Fitting a nanobody to an inosine/xanthosine triphosphatase

The surface this nanobody covers is a stretch of helix and a neighboring loop on a bacterial inosine/xanthosine triphosphatase. The helix presents a small hydrophobic patch, with lysines and polar amides on either side, while the loop adds an aspartate and an alanine. All the structures and binding effects described here are inferred by computation, and none has been observed in an experiment.

The target sequence: MKFFVASKNPVKINAVISAIKKEFPNSSVEGFEVDSAVSAQPMSDEETRQGALNRAKNLRVLLIKQEVIEPKEEVLCIGLEGGVFHPDFAKSKNELWSTVWAVAIDHNNQSYFSNGARFPSPQFLSDMILAGEEMGPALGRHLQDPDLRKKSGMIGFITNHFTNRTDEYESVVKIAIGLWYGRDCVLTK

The starting nanobody: QVQLQESGGGLVQAGGSLRLSCAASGSTRNILSMGWYRQAPGKEREFVAGISYLGDTKYADSVKGRFTISRDNDTVYLQMNSLKPEDTAVYYCAASTLVDAYSESDMKYWGQGTQVTVSS

The two are predicted to dock like this:
């Protein structure tokens, strides 16, 4: 089985590797850079979901155009997108929460979606993002150490390394791939 | 760094046919769809037809059954049959890094346009 990731970000690639290692220990995972067609900092749950979907769709066509895969070859194309959103229950327009979406697309163009855990962004980051900054650079500038925190992401910083960005992505993408893996279960009654 | 070059425009009588071509050159690896837009004098630019790299097509209602879009690698063609005076416009080639691109805002690259004039 071959898995392709719509990013060259090692965090996203490693998340997929970890998610599939039990069921697909001998599979390949390869990343390719693609366009998301959304902003570099998605500002809604819907925009974030669309970015993940666009990445996976564009990846599949790109792989076919570049002759990396045949049009009907059974592979999975994986899109992962992080963003922020303003939840309906927020008491302030400045309250932003983190969201992550995963999409798996198979050779029949069937999409399998997963949304990860949602959690509040610290107010200082929310303010910087609302002022037009991206999450990663904003965090790096606030910490005055852009290299120390970018691998762990915001979740690694705010949890004091109790968890990290790879574990976050792994949990989301594992469900998306799992929905594909178990697809025949819903067809059998 | 993608350049789009249209050709094939001109003057044609109503009921006639014309074939437009658009060749994409430069860094075309990430171009996943191409299409045609048109702008008549005093009107907004409108979608005419689009095609993905996999051959999926879409047409504006006003041209369905008369126009056919096709693709050969990074060259897109628009076969225009049964032309009407209201088809008179500047026709623009456009290219996108999205496979499902059909709105003007989805297009990243534009040609300079080619004039099509349909006389009655």

Residues are numbered sequentially along each chain, with no antibody numbering scheme. The nanobody's three binding loops, CDR1, CDR2 and CDR3, all reach the target, and its framework residue Asp74 forms a salt bridge with target Lys65. Each round makes one replacement in the working design, meaning the best sequence so far, and compares the two.

The first round changes arginine 29 to phenylalanine in CDR1. The arginine lies against the target's Gln66 and forms a hydrogen bond with it. Predicted affinity falls relative to the working design, so the arginine stays. The new ring only grazes target Leu62, Lys65 and Gln66. Phenylalanine has no side-chain hydrogen bond to offer, and it seems to find too little packing to make up the loss.

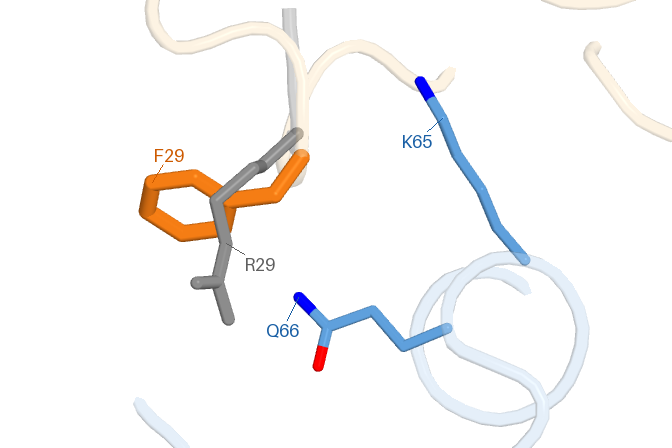
Arginine 29 to phenylalanine beside target Lys65 and Gln66, with the old side chain in gray, the new one in orange and target residues in blue. The close-ups each come from a single predicted structure, whose polar contacts are dashed; some don't hold up in repeat predictions, and the text doesn't count them.

Next comes alanine 101 to glycine, at a CDR3 position with no lasting contact with the target. The variant is predicted to perform on par with the working design, which remains unchanged. Glycine makes no steady contact either. Removing a methyl group can loosen a backbone, but that appears to matter little here.

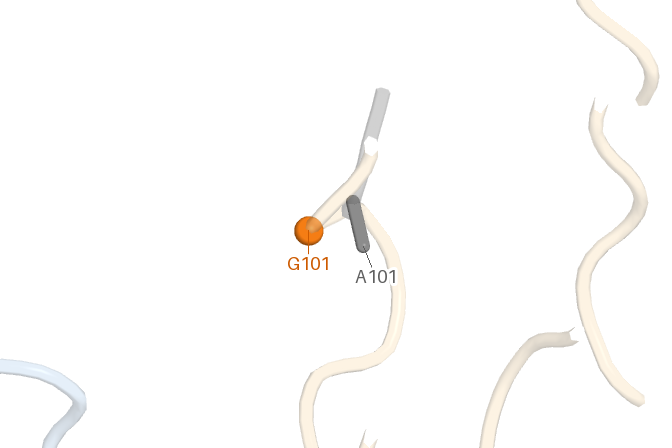
Alanine 101 to glycine, with no target residue near enough to be drawn.

Round three takes valine 99 to phenylalanine, also in CDR3. The valine rests against target Lys57 and Val61, and its backbone forms a hydrogen bond with Asn58. Here's the deal with this variant: it is expected to bind worse, and it is dropped. The phenylalanine keeps those contacts and also presses against Asn58, but next door the binder's Asp100 loses its salt bridge with target Lys57. The larger ring may crowd that pair apart, giving up more than the added packing is worth.

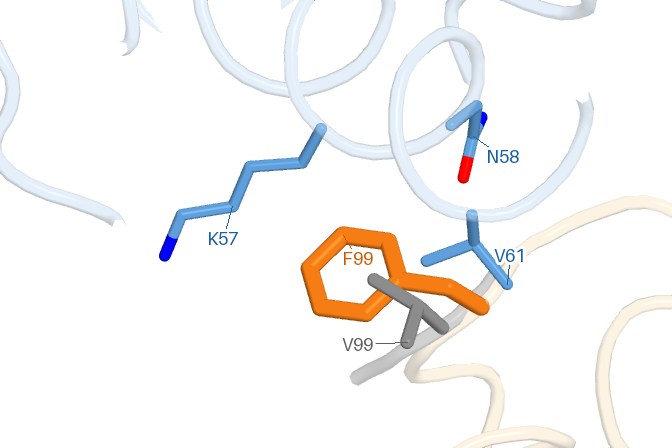
Valine 99 to phenylalanine, shown with target Lys57, Asn58 and Val61.

In CDR2, round four changes tyrosine 53 to glutamine. The tyrosine leans on the target's Lys65. For predicted binding, the replacement is very harmful, and tyrosine stays. The variant cannot be placed reliably on the target, so there are no new contacts to read. An aromatic ring gives lysine's long carbon chain a broad face to lie against, and a flexible, polar glutamine is probably a poor substitute.

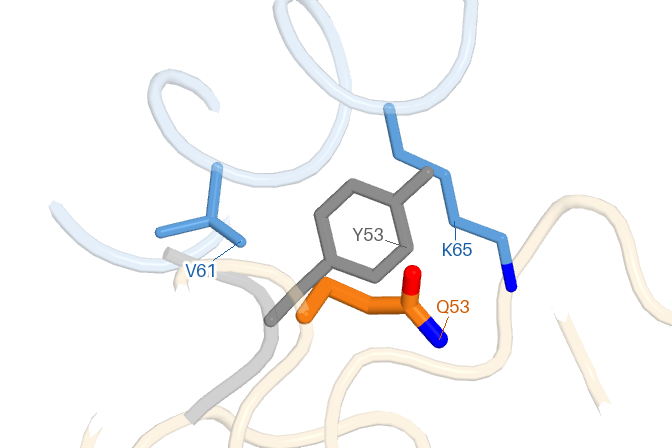
Tyrosine 53 to glutamine, shown with target Val61 and Lys65.

Round five moves one position along, changing leucine 54 to valine. The leucine sits against the hydrophobic target residues Val61 and Ile64. By the model's reckoning, the variant is a stronger binder, and it becomes the working design. Valine touches the same residues, so the contacts alone don't explain the gain. Perhaps the shorter, less flexible side chain fits this patch more comfortably.

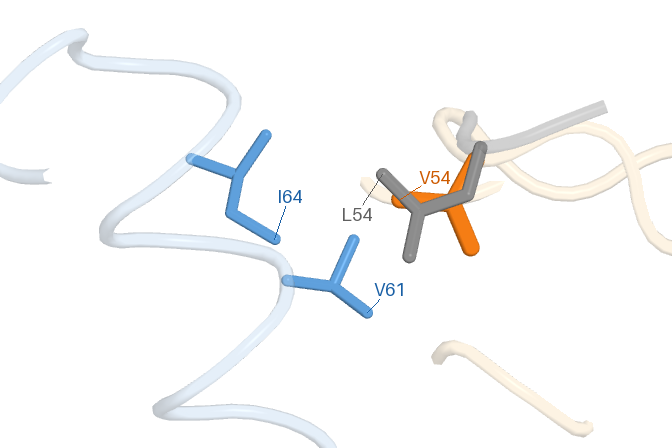
Leucine 54 to valine, shown with target Val61 and Ile64.

Round six tries threonine 28 to tryptophan in CDR1, where the threonine makes a backbone hydrogen bond to target Lys65. Computed affinity falls, and the threonine is retained. Tryptophan preserves the backbone bond and adds packing against Lys65, but the salt bridge between that lysine and the binder's Asp74 disappears. As at position 99, a bulky ring seems to gain contact at the expense of an existing charge pair.

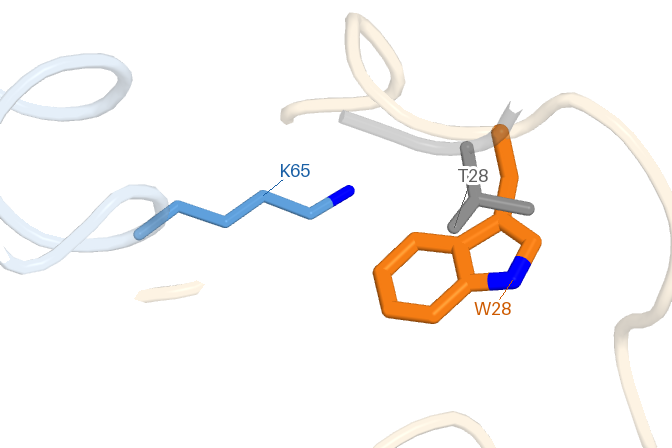
Threonine 28 to tryptophan, shown with target Lys65.

The seventh round changes methionine 107 to isoleucine. This CDR3 methionine has no consistent contact with the target. The variant is predicted to perform better than the working design, so Ile107 is carried forward alongside Val54. Isoleucine makes no steady target contact either, which leaves the improvement unexplained. A stiffer, branched side chain might help hold the loop in shape, though that is only a guess.

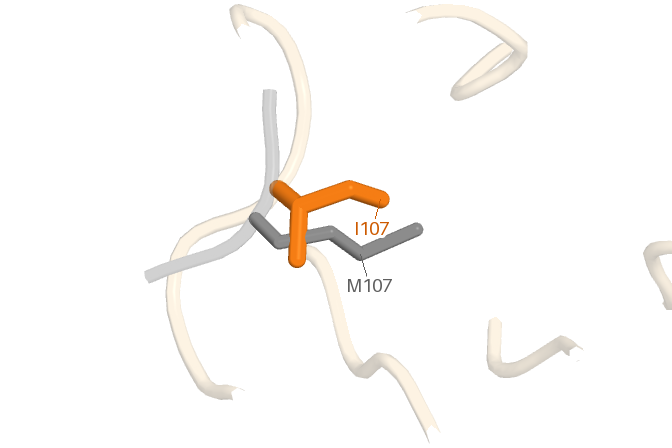
Methionine 107 to isoleucine, with no target residue within drawing range.

Round eight replaces leucine 32 with arginine in CDR1. The leucine nestles against target Asn58, Val61 and Leu62, in the middle of the helical stretch. This variant is expected to bind far worse, and it is set aside. The modelling yields no dependable arrangement of the complex. A long, charged side chain is probably hard to accommodate on this largely hydrophobic spot, where it would have to shed some of its surrounding water.

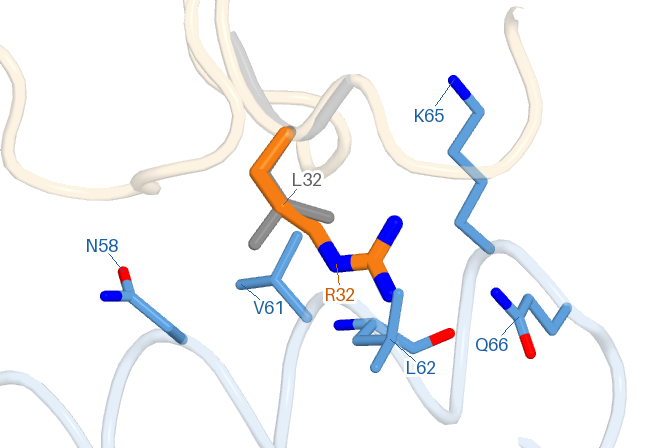
Leucine 32 to arginine, laid onto the earlier design's pose and shown with target Asn58, Val61, Leu62, Lys65 and Gln66.

Round nine changes the same leucine 32 to asparagine, putting a neutral residue of similar shape where leucine meets target Asn58, Val61 and Leu62. The effect on predicted binding is severely harmful, so leucine remains. Again, no trustworthy pose emerges. Since asparagine is neither long nor charged, the likeliest explanation for both results is the loss of leucine's hydrophobic packing.

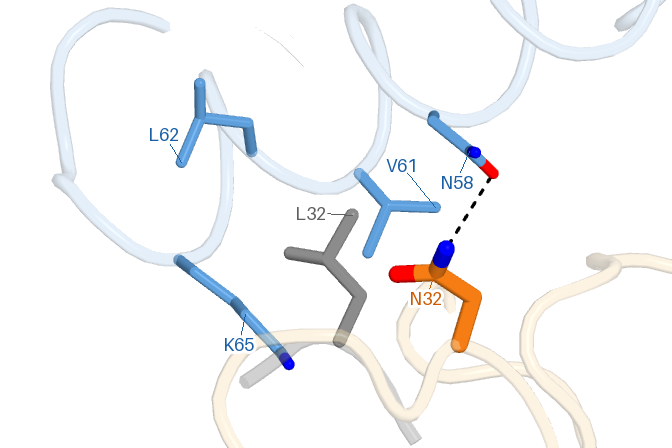
Leucine 32 to asparagine, shown with target Asn58, Val61, Leu62 and Lys65.

Round ten turns to CDR3 with aspartate 100 to glutamate. The aspartate forms a salt bridge with target Lys57. As modelled, the variant is about as good a binder as the working design, which keeps its aspartate. Glutamate makes the same salt bridge. It is one carbon longer, and the flexible lysine can presumably adjust to either reach.

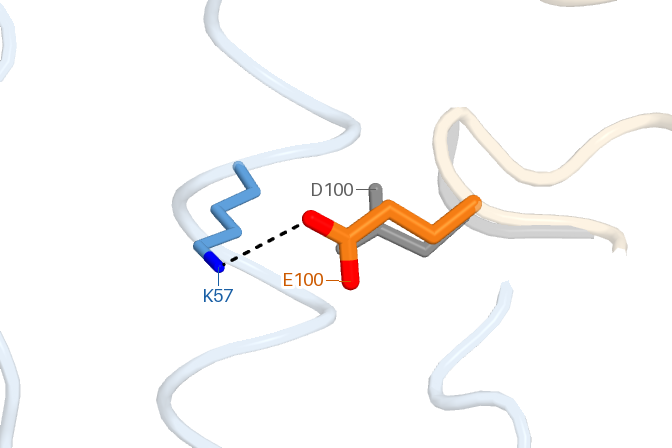
Aspartate 100 to glutamate, shown with target Lys57.

Round eleven changes aspartate 100 to serine, placing a small hydroxyl side chain where the acid pairs with target Lys57. Predicted affinity falls sharply, and the replacement is not kept. Serine has no steady contact with the target. Taken with the glutamate result, this suggests that the position needs a negative charge within reach of the lysine, and that being polar is not enough.

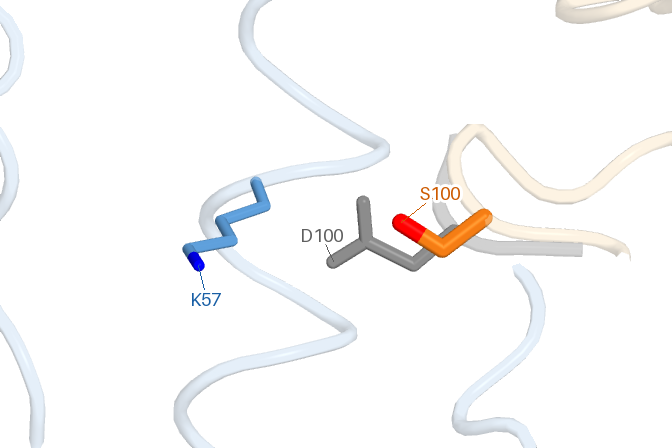
Aspartate 100 to serine, shown with target Lys57.

Round twelve changes tyrosine 53 to phenylalanine, removing just the hydroxyl from the CDR2 ring that lies on target Lys65. In the prediction, the variant performs about as well as the working design, and tyrosine stays in place. Phenylalanine rests on Lys65 too. The comparison with glutamine points to the ring as the useful part, with the hydroxyl contributing little.

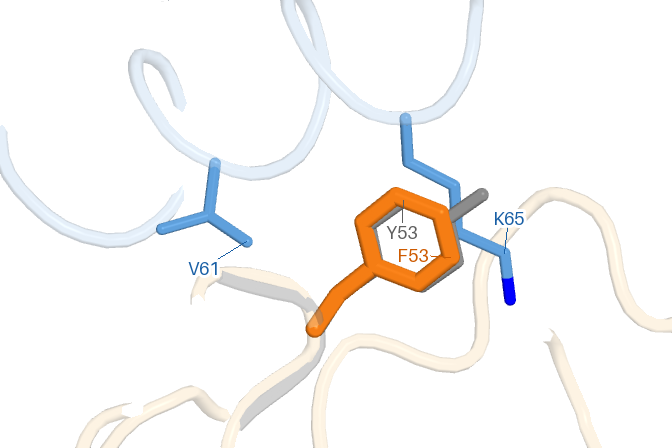
Tyrosine 53 to phenylalanine, shown with target Val61 and Lys65.

Round thirteen takes leucine 98 to asparagine in CDR3. In the working design, this leucine lies against Asp35 and Ala37 of the target's loop. The variant is expected to bind better, and it becomes the working design, with Val54 and Ile107 still in place. Asparagine keeps the contact with Ala37 and adds a hydrogen bond to target Asn58, while the binder's Thr97 now packs against Asp35. An amide probably suits these polar surroundings better than a hydrocarbon does. The same swap is predicted to be very costly at position 32, which shows how much depends on what a side chain faces.

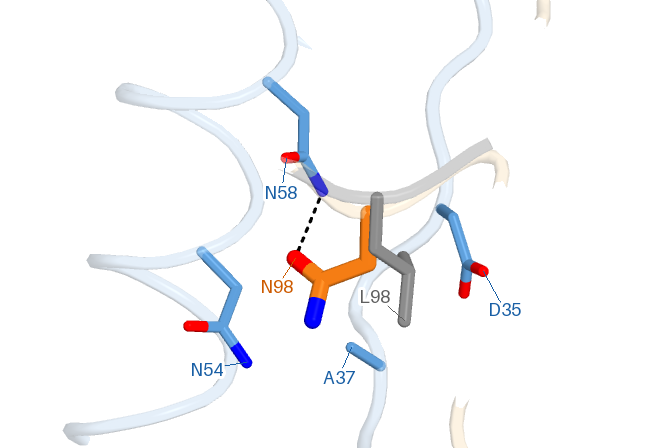
Leucine 98 to asparagine, shown with target Asp35, Ala37, Asn54 and Asn58.

Round fourteen changes lysine 108 to aspartate, reversing the charge of a CDR3 residue that only brushes target Asp35. For computed binding, this is harmful, and the lysine is kept. The new aspartate sits close to the equally negative Asp35, and the binder's Thr97 no longer packs against that residue. Repulsion may be nudging the two loops apart, so even a position with little direct contact can matter through its charge.

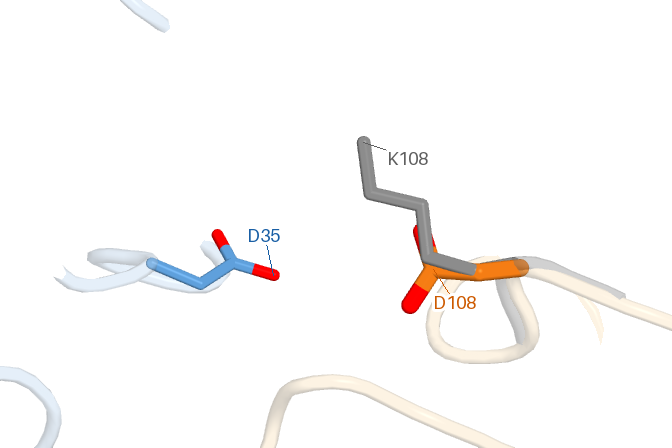
Lysine 108 to aspartate, shown with target Asp35.

Round fifteen replaces aspartate 100 with lysine, at the site of the salt bridge to target Lys57. By the model's reckoning, the variant is a weaker binder, and aspartate stays. Two positive charges now sit close together, and the binder's Thr97 loses its packing on target Asp35. Losing the salt bridge is the likely cause shared with the serine variant. The contacts don't explain why serine's predicted drop is larger, though the two were compared with different working designs.

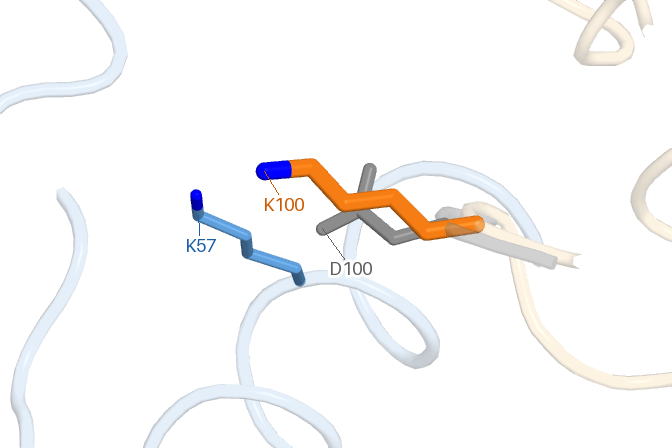
Aspartate 100 to lysine, shown with target Lys57.

The best design overall carries three replacements: leucine 54 to valine, methionine 107 to isoleucine and leucine 98 to asparagine. It is predicted to bind far better than the starting nanobody, and its interface is modelled with confidence.

Its sequence: QVQLQESGGGLVQAGGSLRLSCAASGSTRNILSMGWYRQAPGKEREFVAGISYVGDTKYADSVKGRFTISRDNDTVYLQMNSLKPEDTAVYYCAASTNVDAYSESDIKYWGQGTQVTVSS

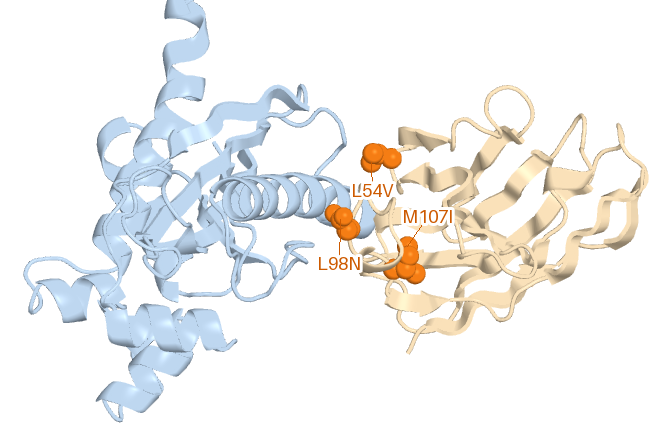
The whole final complex, with the target in pale blue, the binder in pale orange and the side chains that differ from the start as orange spheres.

For this target, the predictions favor hydrophobic side chains over the helix patch formed by Val61, Leu62 and Ile64. On the binder, that means leucine at 32, valine rather than leucine at 54, and a compact valine at 99. The target's lysines each want a suitable partner. Lys57 is best served by aspartate or glutamate at binder position 100. Lys65 takes an aromatic ring at 53, either tyrosine or phenylalanine, along with the salt bridge from Asp74 and backbone hydrogen bonds from Thr28 and Ile31.

Around the edges, the predictions favor hydrogen bonding. In the best design, the binder's Arg29 and Asn30 bond to target Gln66, Asn98 to target Asn58, and Thr97 to target Asp35. Isoleucine is also preferred at binder position 107, for reasons the contacts leave open. The changes they weigh against are polar residues at 32, losing the ring at 53, the arginine at 29 or the acid at 100, bulky aromatics at 28 or 99 that cost a salt bridge, and like charges beside the target's Asp35 or Lys57.